Designing a minibinder against a Micavibrio aeruginosavorus DUF6950 protein

A phenylalanine on a loop marks this site, which also takes in a tryptophan, an arginine and a helix rich in small side chains. The target is a DUF6950 domain-containing protein from Micavibrio aeruginosavorus, possibly just one domain of it, and the binder is a three-helix minibinder of 64 residues. Every structure and binding outcome here is a computer prediction, and none is measured.

Target sequence: MIHKLKNWPGAFASALSHAQSKPFIWGENDCCLFACNCILAITGVDLARTFRGYNTANEATAHIAGYGGLYELVSAICREHGMPEIPPRQARRGDPVLFEGGFGLTLGICVGDKIVAPGRNSLSSYGILKGLHAWRIE

Starting binder: MSEIYKRYMDQFNFAKNYVRKRGKSDELAIEVIKSYLGGHFKSDEEERIFREAFEEFLRQLAKE

Folding the sequences together gives this model.
């Protein structure tokens, strides 16, 4: 049963600040690990515990394809940790959101009226209306 | 051609081969390529090369 820590707003702000200066890197600061790092800061639970340690696109591909796609991967992990799927417009700060990126479905974190995810050299932001699926962290 | 183009094609073929070995459709490979491999480029040139390689990959799939 996952829930937000007492001082989660500060921990979340620190995680975002740390990610803001990082380039996109498979296995360090890709969209999935960025989201999991934020959730780790918010809850103390590492949702990526079973798949950290990769450093290539092919390894990431194998993980995602093994679940049947990015939605299936995120949905399965969130269900395992008691995070119910919610409408994206109901997402709050720290909630993971799958959204329509430039090429397709991408994972980010809600920061209020926006979703953030890794871009080329910093975090990119997107309006919450691009959200397709979201999950609640209590 | 370019090293970057070859790298993208190798990644696309890896995805195809991975899903086929598990009895999954080529559409899953396309989804994974688009949703996870796409959209994260260091430069406009790398994005252009990715798009070029992906178009060729799709053309080759249509011939299989």
């Amino acid at each position: 049963m996952i829930h937000k820590l007492k001082n989660w707003p500060g921990a979340f702000a620190s995680a975002l600040s740390h990610a803001q200066s990082k380039p996109f890197i498979w296995g360090e600061n890709d969209c999935c690990l960025f989201a999991c790092n934020c959730i780790l800061a918010i809850t103390g639970v590492d949702l990526a515990r079973t798949f950290r340690g990769y450093n290539t696109a092919n390894e990431a591909t194998a993980h995602i394809a093994g679940y049947g796609g990015l939605y299936e991967l995120v949905s399965a992990i969130c269900r395992e940790h008691g995070m119910p799927e919610i409408p994206p417009r109901q997402a709050r700060r720290g909630d993971p959101v799958l959204f329509e990126g430039g090429f397709g479905l991408t994972l980010g974190i809600c920061v209020g009226d926006k979703i953030v995810a890794p871009g080329r050299n910093s975090l990119s932001s997107y309006g919450i209306l691009k959200g397709l699926h979201a999950w609640r962290i209590e | 051609m370019s090293e970057i183009y070859k790298r993208y094609m190798d990644q696309f073929n890896f995805a195809k081969n991975y899903v086929r070995k598990r009895g999954k459709s080529d559409e899953l490979a396309i989804e994974v390529i688009k949703s996870y491999l796409g959209g994260h480029f260091k430069s406009d040139e790398e994005e252009r090369i990715f798009r070029e390689a992906f178009e060729e990959f799709l053309r080759q799939l249509a011939k299989e």

Each round makes replacements in the binder and compares the result with the reference, the best design so far.

Round 1. Q: Binder Lys34, in helix 2, grazes target Phe103 and Gly104, while His40 rests on target Phe24. Do Lys34 to Pro and His40 to Asp together improve predicted affinity? A: No, it drops sharply, and the starting design remains the reference. No reliable bound arrangement emerges. Proline may disrupt the helix, or aspartate may suit an aromatic neighbour poorly, but the pair cannot be separated.

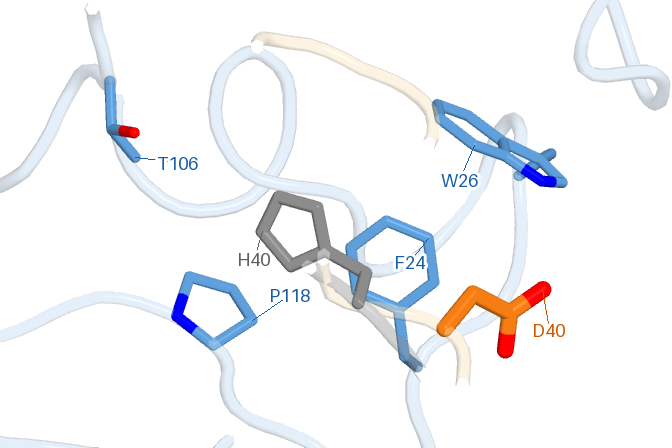
His40 to Asp near target Phe24 and Trp26, with the old side chain gray, the new one orange and target residues blue. These views use one predicted model apiece and draw its polar contacts as dashes; only those that persist from model to model count as bonds in the text.

Round 2. Q: Binder Tyr18, in helix 1, lies against target Ala62 and Ala65 and hydrogen bonds to the Ala62 backbone. Is the Tyr18 to Phe variant predicted to bind more tightly or more loosely? A: Neither; it roughly matches the reference, which stays. The ring still covers both alanines, so the lost hydrogen bond seems to contribute little.

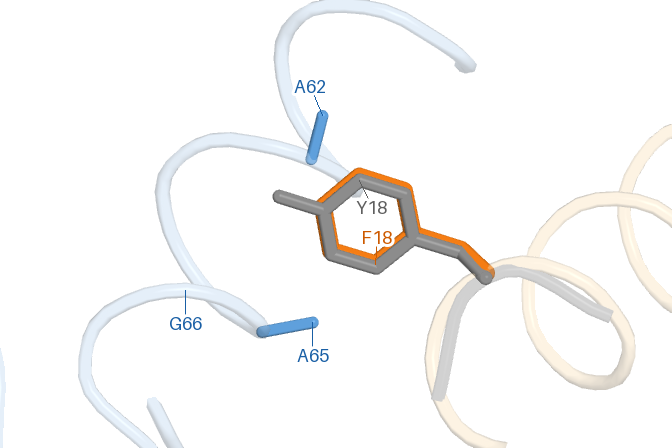
Tyr18 to Phe beside target Ala62, Ala65 and Gly66.

Round 3. Q: Binder Phe14, in helix 1, sits against target Asn58 and Thr61. What does Phe14 to Gln do to predicted affinity? A: It lowers it greatly, and the replacement is dropped. The binder has no dependable placement. A flexible, polar amide is probably a poor substitute for a broad ring laid on the target helix.

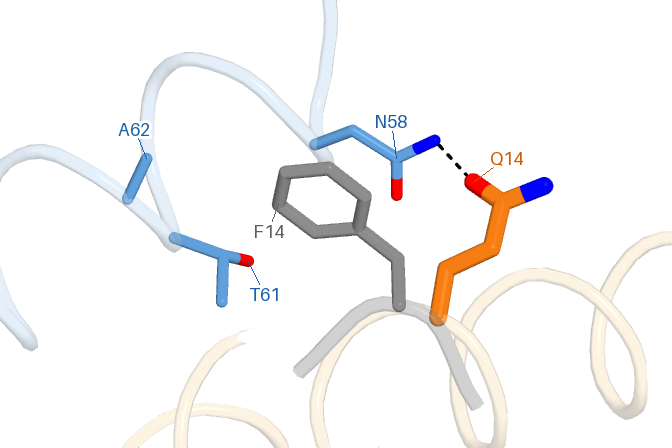
Phe14 to Gln beside target Asn58, Thr61 and Ala62.

Round 4. Q: In binder helix 3, Glu47 and Arg51 both contact target Phe103, and Glu47 forms a salt bridge with target Arg120. With Glu47 to Ala and Arg51 to Asp, is predicted binding worse? A: Yes, it is worse, so the reference stands. The complex is too uncertain to read. Alanine cannot make the salt bridge, and both new side chains offer Phe103 less surface, so either could be responsible.

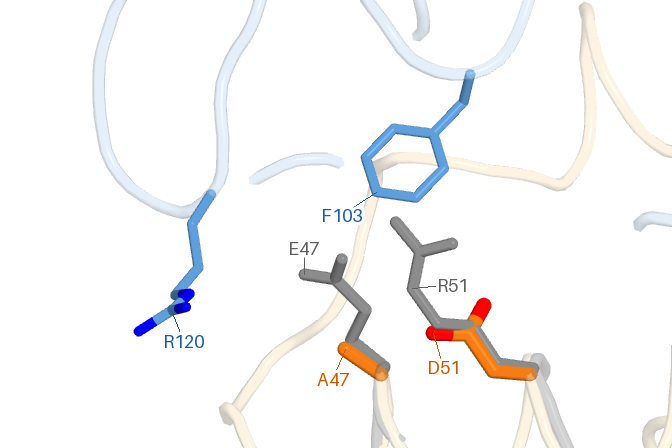
Glu47 to Ala and Arg51 to Asp near target Phe103 and Arg120.

Round 5. Q: Binder Tyr36, in helix 2, reaches target Trp26, Asp30, Cys31, Cys32, Ala60 and Ile64, with hydrogen bonds to Asp30 and Tyr54. Does Tyr36 to Val improve predicted affinity? A: Yes, greatly, and this variant becomes the reference. Valine contacts target Trp26, Ala57 and Ala60. Binder Ser35 trades packing against target Leu105 for a hydrogen bond to its backbone, while binder Gln11 and Leu37 lose contact with target Ala57 and Trp26 respectively. Despite its many contacts, tyrosine may crowd this pocket or bury its hydroxyl at a cost, whereas a small nonpolar group lets the helix settle.

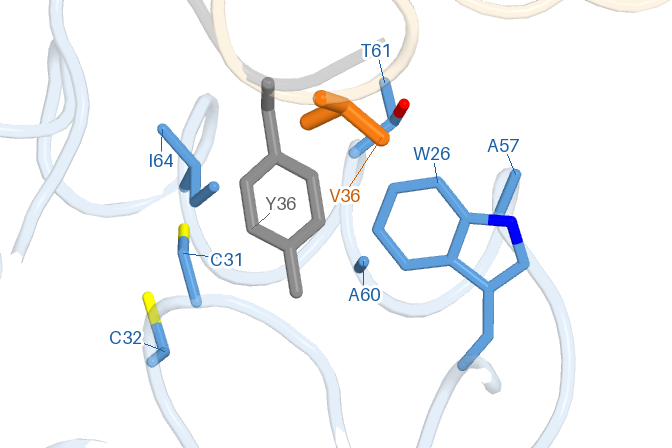
Tyr36 to Val among target Trp26, Cys31, Cys32, Ala57, Ala60 and Ile64.

Round 6. Q: Binder Lys42, in the loop after helix 2, only brushes target Arg120. Is the Lys42 to Ser variant a tighter or looser binder in the model? A: Neither, and the reference is unchanged. Serine is just as marginal a contact, so removing a positive charge near the arginine apparently gains nothing.

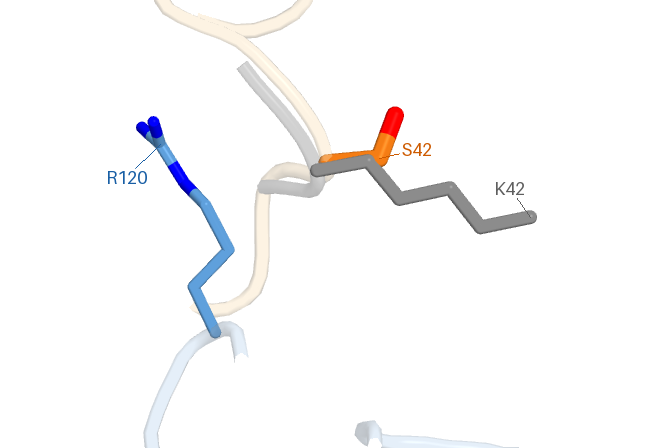
Lys42 to Ser near target Arg120.

Round 7. Q: Binder Arg51 leans on target Phe103. What does Arg51 to Ser do to computed affinity? A: It leaves it about the same, and serine is not kept. The shorter side chain hardly reaches Phe103, suggesting that this contact is dispensable. That casts suspicion on Glu47 to Ala in round 4, although aspartate at 51 could be harmful where serine is not.

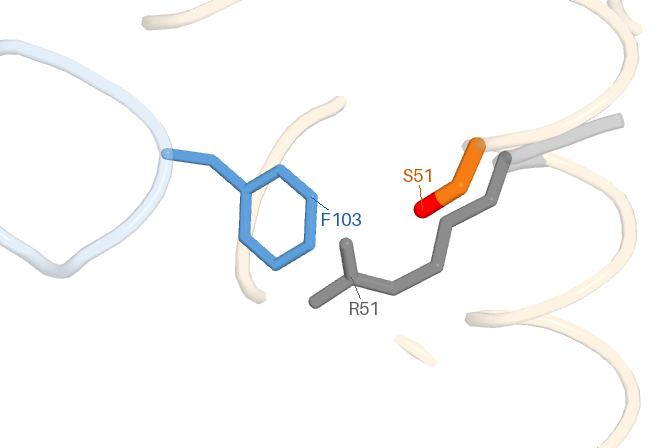
Arg51 to Ser near target Phe103.

Round 8. Q: Binder Arg22, in helix 1, has no lasting contact with the target. Is the Arg22 to Gln variant predicted to bind worse? A: No, it is equivalent, and the reference stays. Glutamine makes no steady contact either. Binder Tyr18 loses its hydrogen bond to target Ala62, again with no evident penalty.

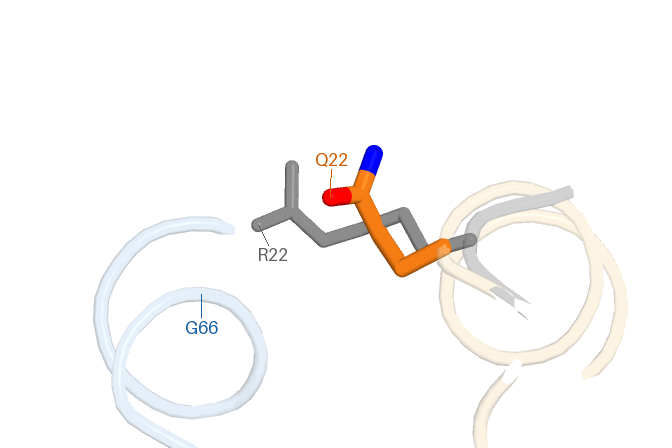
Arg22 to Gln near target Gly66.

Round 9. Q: Binder Phe14 still covers target Asn58 and Thr61. Does Phe14 to Ala improve modelled affinity? A: No, it falls steeply, so phenylalanine stays. Alanine just skims Asn58 and leaves Thr61. Since polar glutamine and small nonpolar alanine both fare badly, the ring's broad surface is probably what counts.

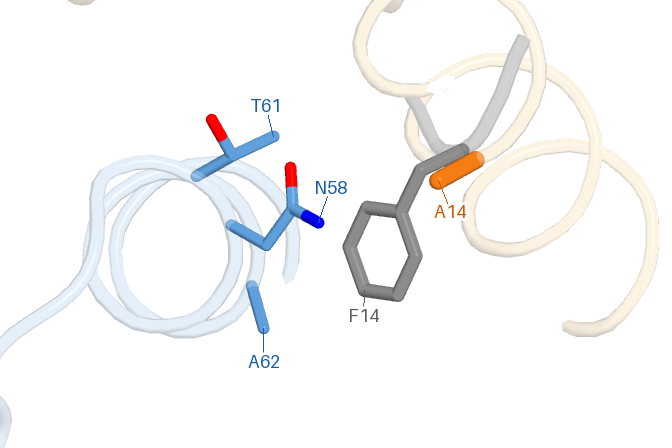
Phe14 to Ala beside target Asn58, Thr61 and Ala62.

Round 10. Q: Binder Ser43, in the loop before helix 3, makes glancing contact with target Arg120. Does Ser43 to Ile give tighter or looser predicted binding? A: Neither, and the reference holds. Isoleucine also scarcely meets Arg120, so its added hydrophobic bulk seems to find nothing to cover.

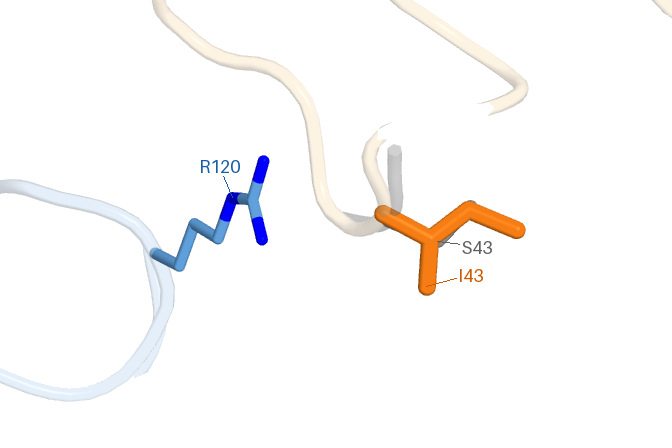
Ser43 to Ile near target Arg120.

Round 11. Q: Binder Val32, in helix 2, nestles against target Thr61, Ile64 and Ala65. What does Val32 to Asn do to predicted affinity? A: It lowers it greatly, and valine stays. Asparagine keeps only Ala65, and binder Val36 loses target Ala57 and Ala60. A polar amide likely fits this largely nonpolar patch badly, unsettling the next helical turn too.

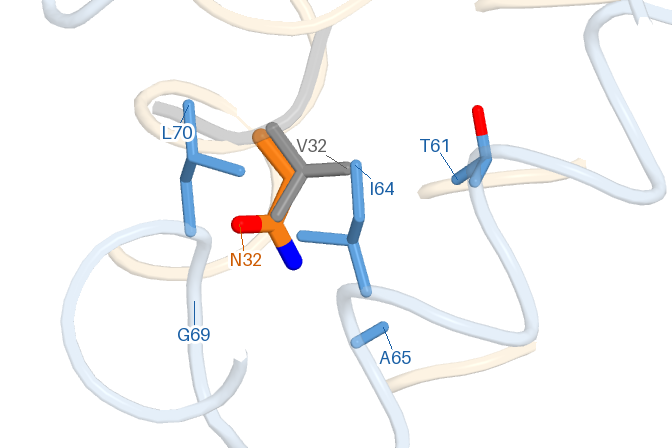
Val32 to Asn among target Thr61, Ile64, Ala65 and Leu70.

Round 12. Q: Binder Phe14 contacts target Asn58 and Thr61, while binder Phe41, in the loop, touches target Phe103 and hydrogen bonds through its backbone to Arg120. With Phe14 to Ile and Phe41 to Tyr, is predicted binding worse? A: Yes, far worse, and neither is kept. The model finds no convincing complex. The earlier losses at 14 make isoleucine a suspect, but the added hydroxyl at 41 may also matter.

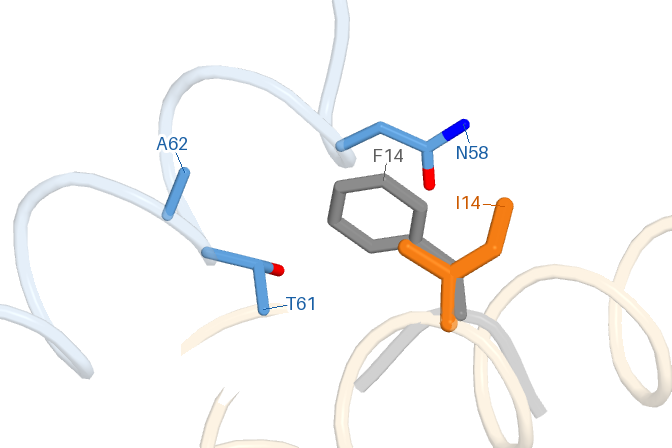
Phe14 to Ile beside target Asn58, Thr61 and Ala62.

Round 13. Q: Binder His40 rests on target Phe24, and Phe41 engages target Phe103 and Arg120. Do His40 to Gly and Phe41 to Leu improve predicted affinity? A: No, it is steady, so the reference remains. Glycine only grazes target Phe24 and Trp26, and leucine keeps Phe103 without the Arg120 hydrogen bond. Binder Val36 swaps target Ala57 for Ile64, Leu37 picks up Ala57, and Lys42 hydrogen bonds to the target Phe24 backbone. These gains may offset the losses.

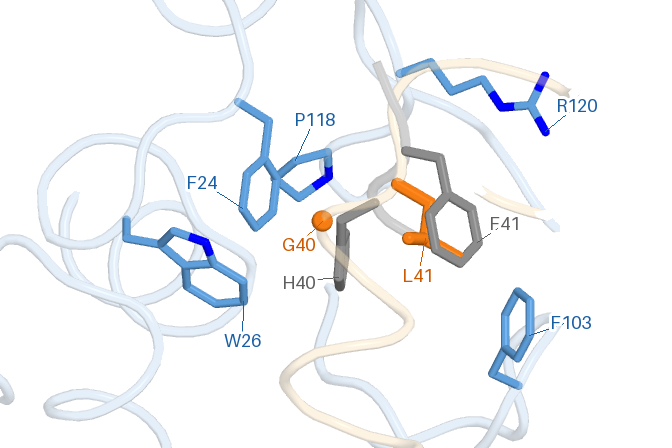
His40 to Gly and Phe41 to Leu near target Phe24, Trp26, Phe103 and Arg120.

Round 14. Q: Binder Val19, in helix 1, lightly touches target Ala65, and Val36 contacts target Trp26, Ala57 and Ala60. Do Val19 to Ala and Val36 to Tyr make a tighter or looser binder in the model? A: Much looser, and both are discarded. No trustworthy arrangement is found. Restoring tyrosine reverses the large gain of round 5 and probably explains much of this, though alanine may contribute.

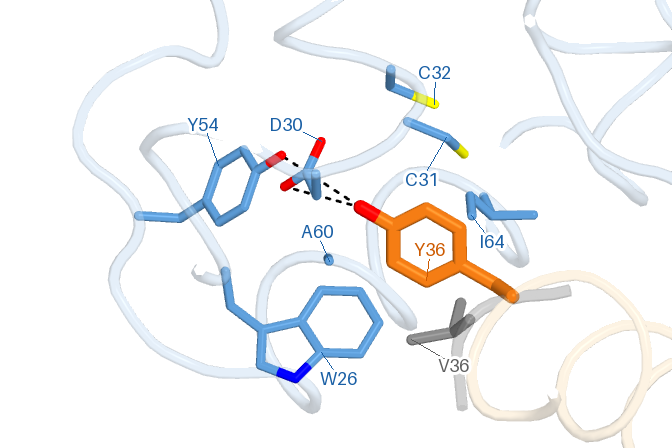
Val36 to Tyr among target Trp26, Asp30, Tyr54, Ala60 and Ile64.

Round 15. Q: In binder helix 2, Gly38 hardly touches target Phe103, and His40 lies on target Phe24. What do Gly38 to Pro and His40 to Gly do to predicted affinity? A: They raise it, and both join Val36 in the new reference. Proline packs against Phe103, while glycine skims target Phe24 and Trp26. The binder Ser43 backbone gains a hydrogen bond to target Arg120, and Val36 loses target Ala57 and Ala60. Proline's ring may suit the aromatic face, and glycine may ease the turn into the loop, but neither is tested alone.

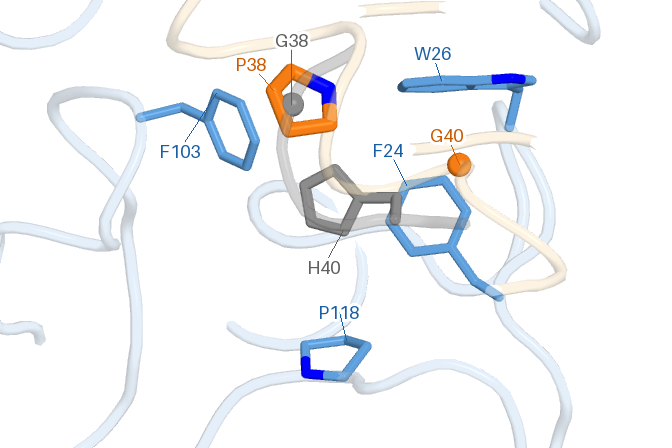
Gly38 to Pro and His40 to Gly near target Phe24, Trp26 and Phe103.

Round 16. Q: Binder Val19 brushes target Ala65, and Arg51 contacts target Phe103. With Val19 to Ala and Arg51 to Met, is predicted binding worse? A: Yes, it is worse, and the reference stays. Alanine has no steady target contact, methionine retains Phe103, and binder Glu31 is no longer close to the like-charged target Glu72. These contacts do not explain the loss. Serine's tolerance at 51 points tentatively toward Val19, which may support the binder's own fold.

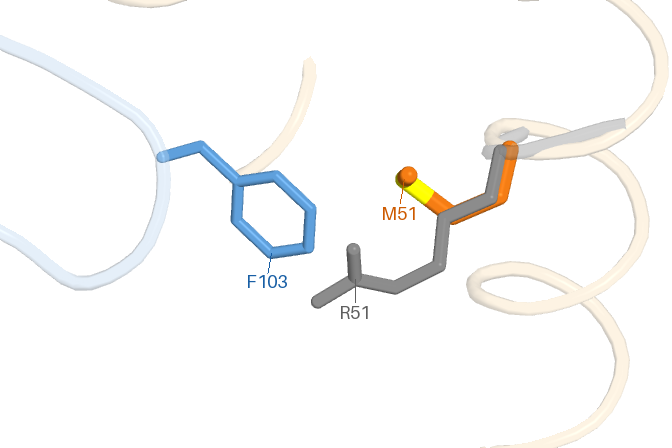
Arg51 to Met beside target Phe103.

The best design overall comes from round 15 and carries Tyr36 to Val, Gly38 to Pro and His40 to Gly. Its interface is modelled with confidence, and it is predicted to bind far better than the start.

Final binder: MSEIYKRYMDQFNFAKNYVRKRGKSDELAIEVIKSVLPGGFKSDEEERIFREAFEEFLRQLAKE

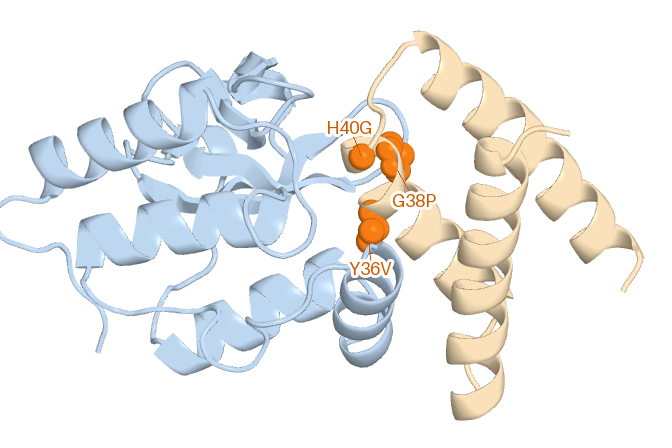
The final complex, with the target pale blue, the binder pale orange and side chains that differ from the start as orange spheres.

Against the target helix running from Ala57 to Ala65, the predictions favor a broad aromatic ring at binder position 14 and a compact nonpolar side chain at 32. Either tyrosine or phenylalanine serves at 18. Beside target Trp26, position 36 does much better with small, nonpolar valine than with tyrosine.

Around target Phe103, the predictions favor Pro38 paired with Gly40. Binder Lys34, Phe41, Glu47, Phe50 and Arg51 also surround that ring, while Asp44 and Glu47 offer negative charges to target Arg120, though most of these are never tested singly. Positions 22, 42, 43 and 51 each tolerate a single replacement without gain.

The clearest things to avoid are glutamine or alanine at 14, asparagine at 32 and tyrosine at 36. Proline at 34, aspartate at 40, alanine at 19 and loss of the Glu47 charge also call for caution, although their predicted penalties appear only in combination with other replacements.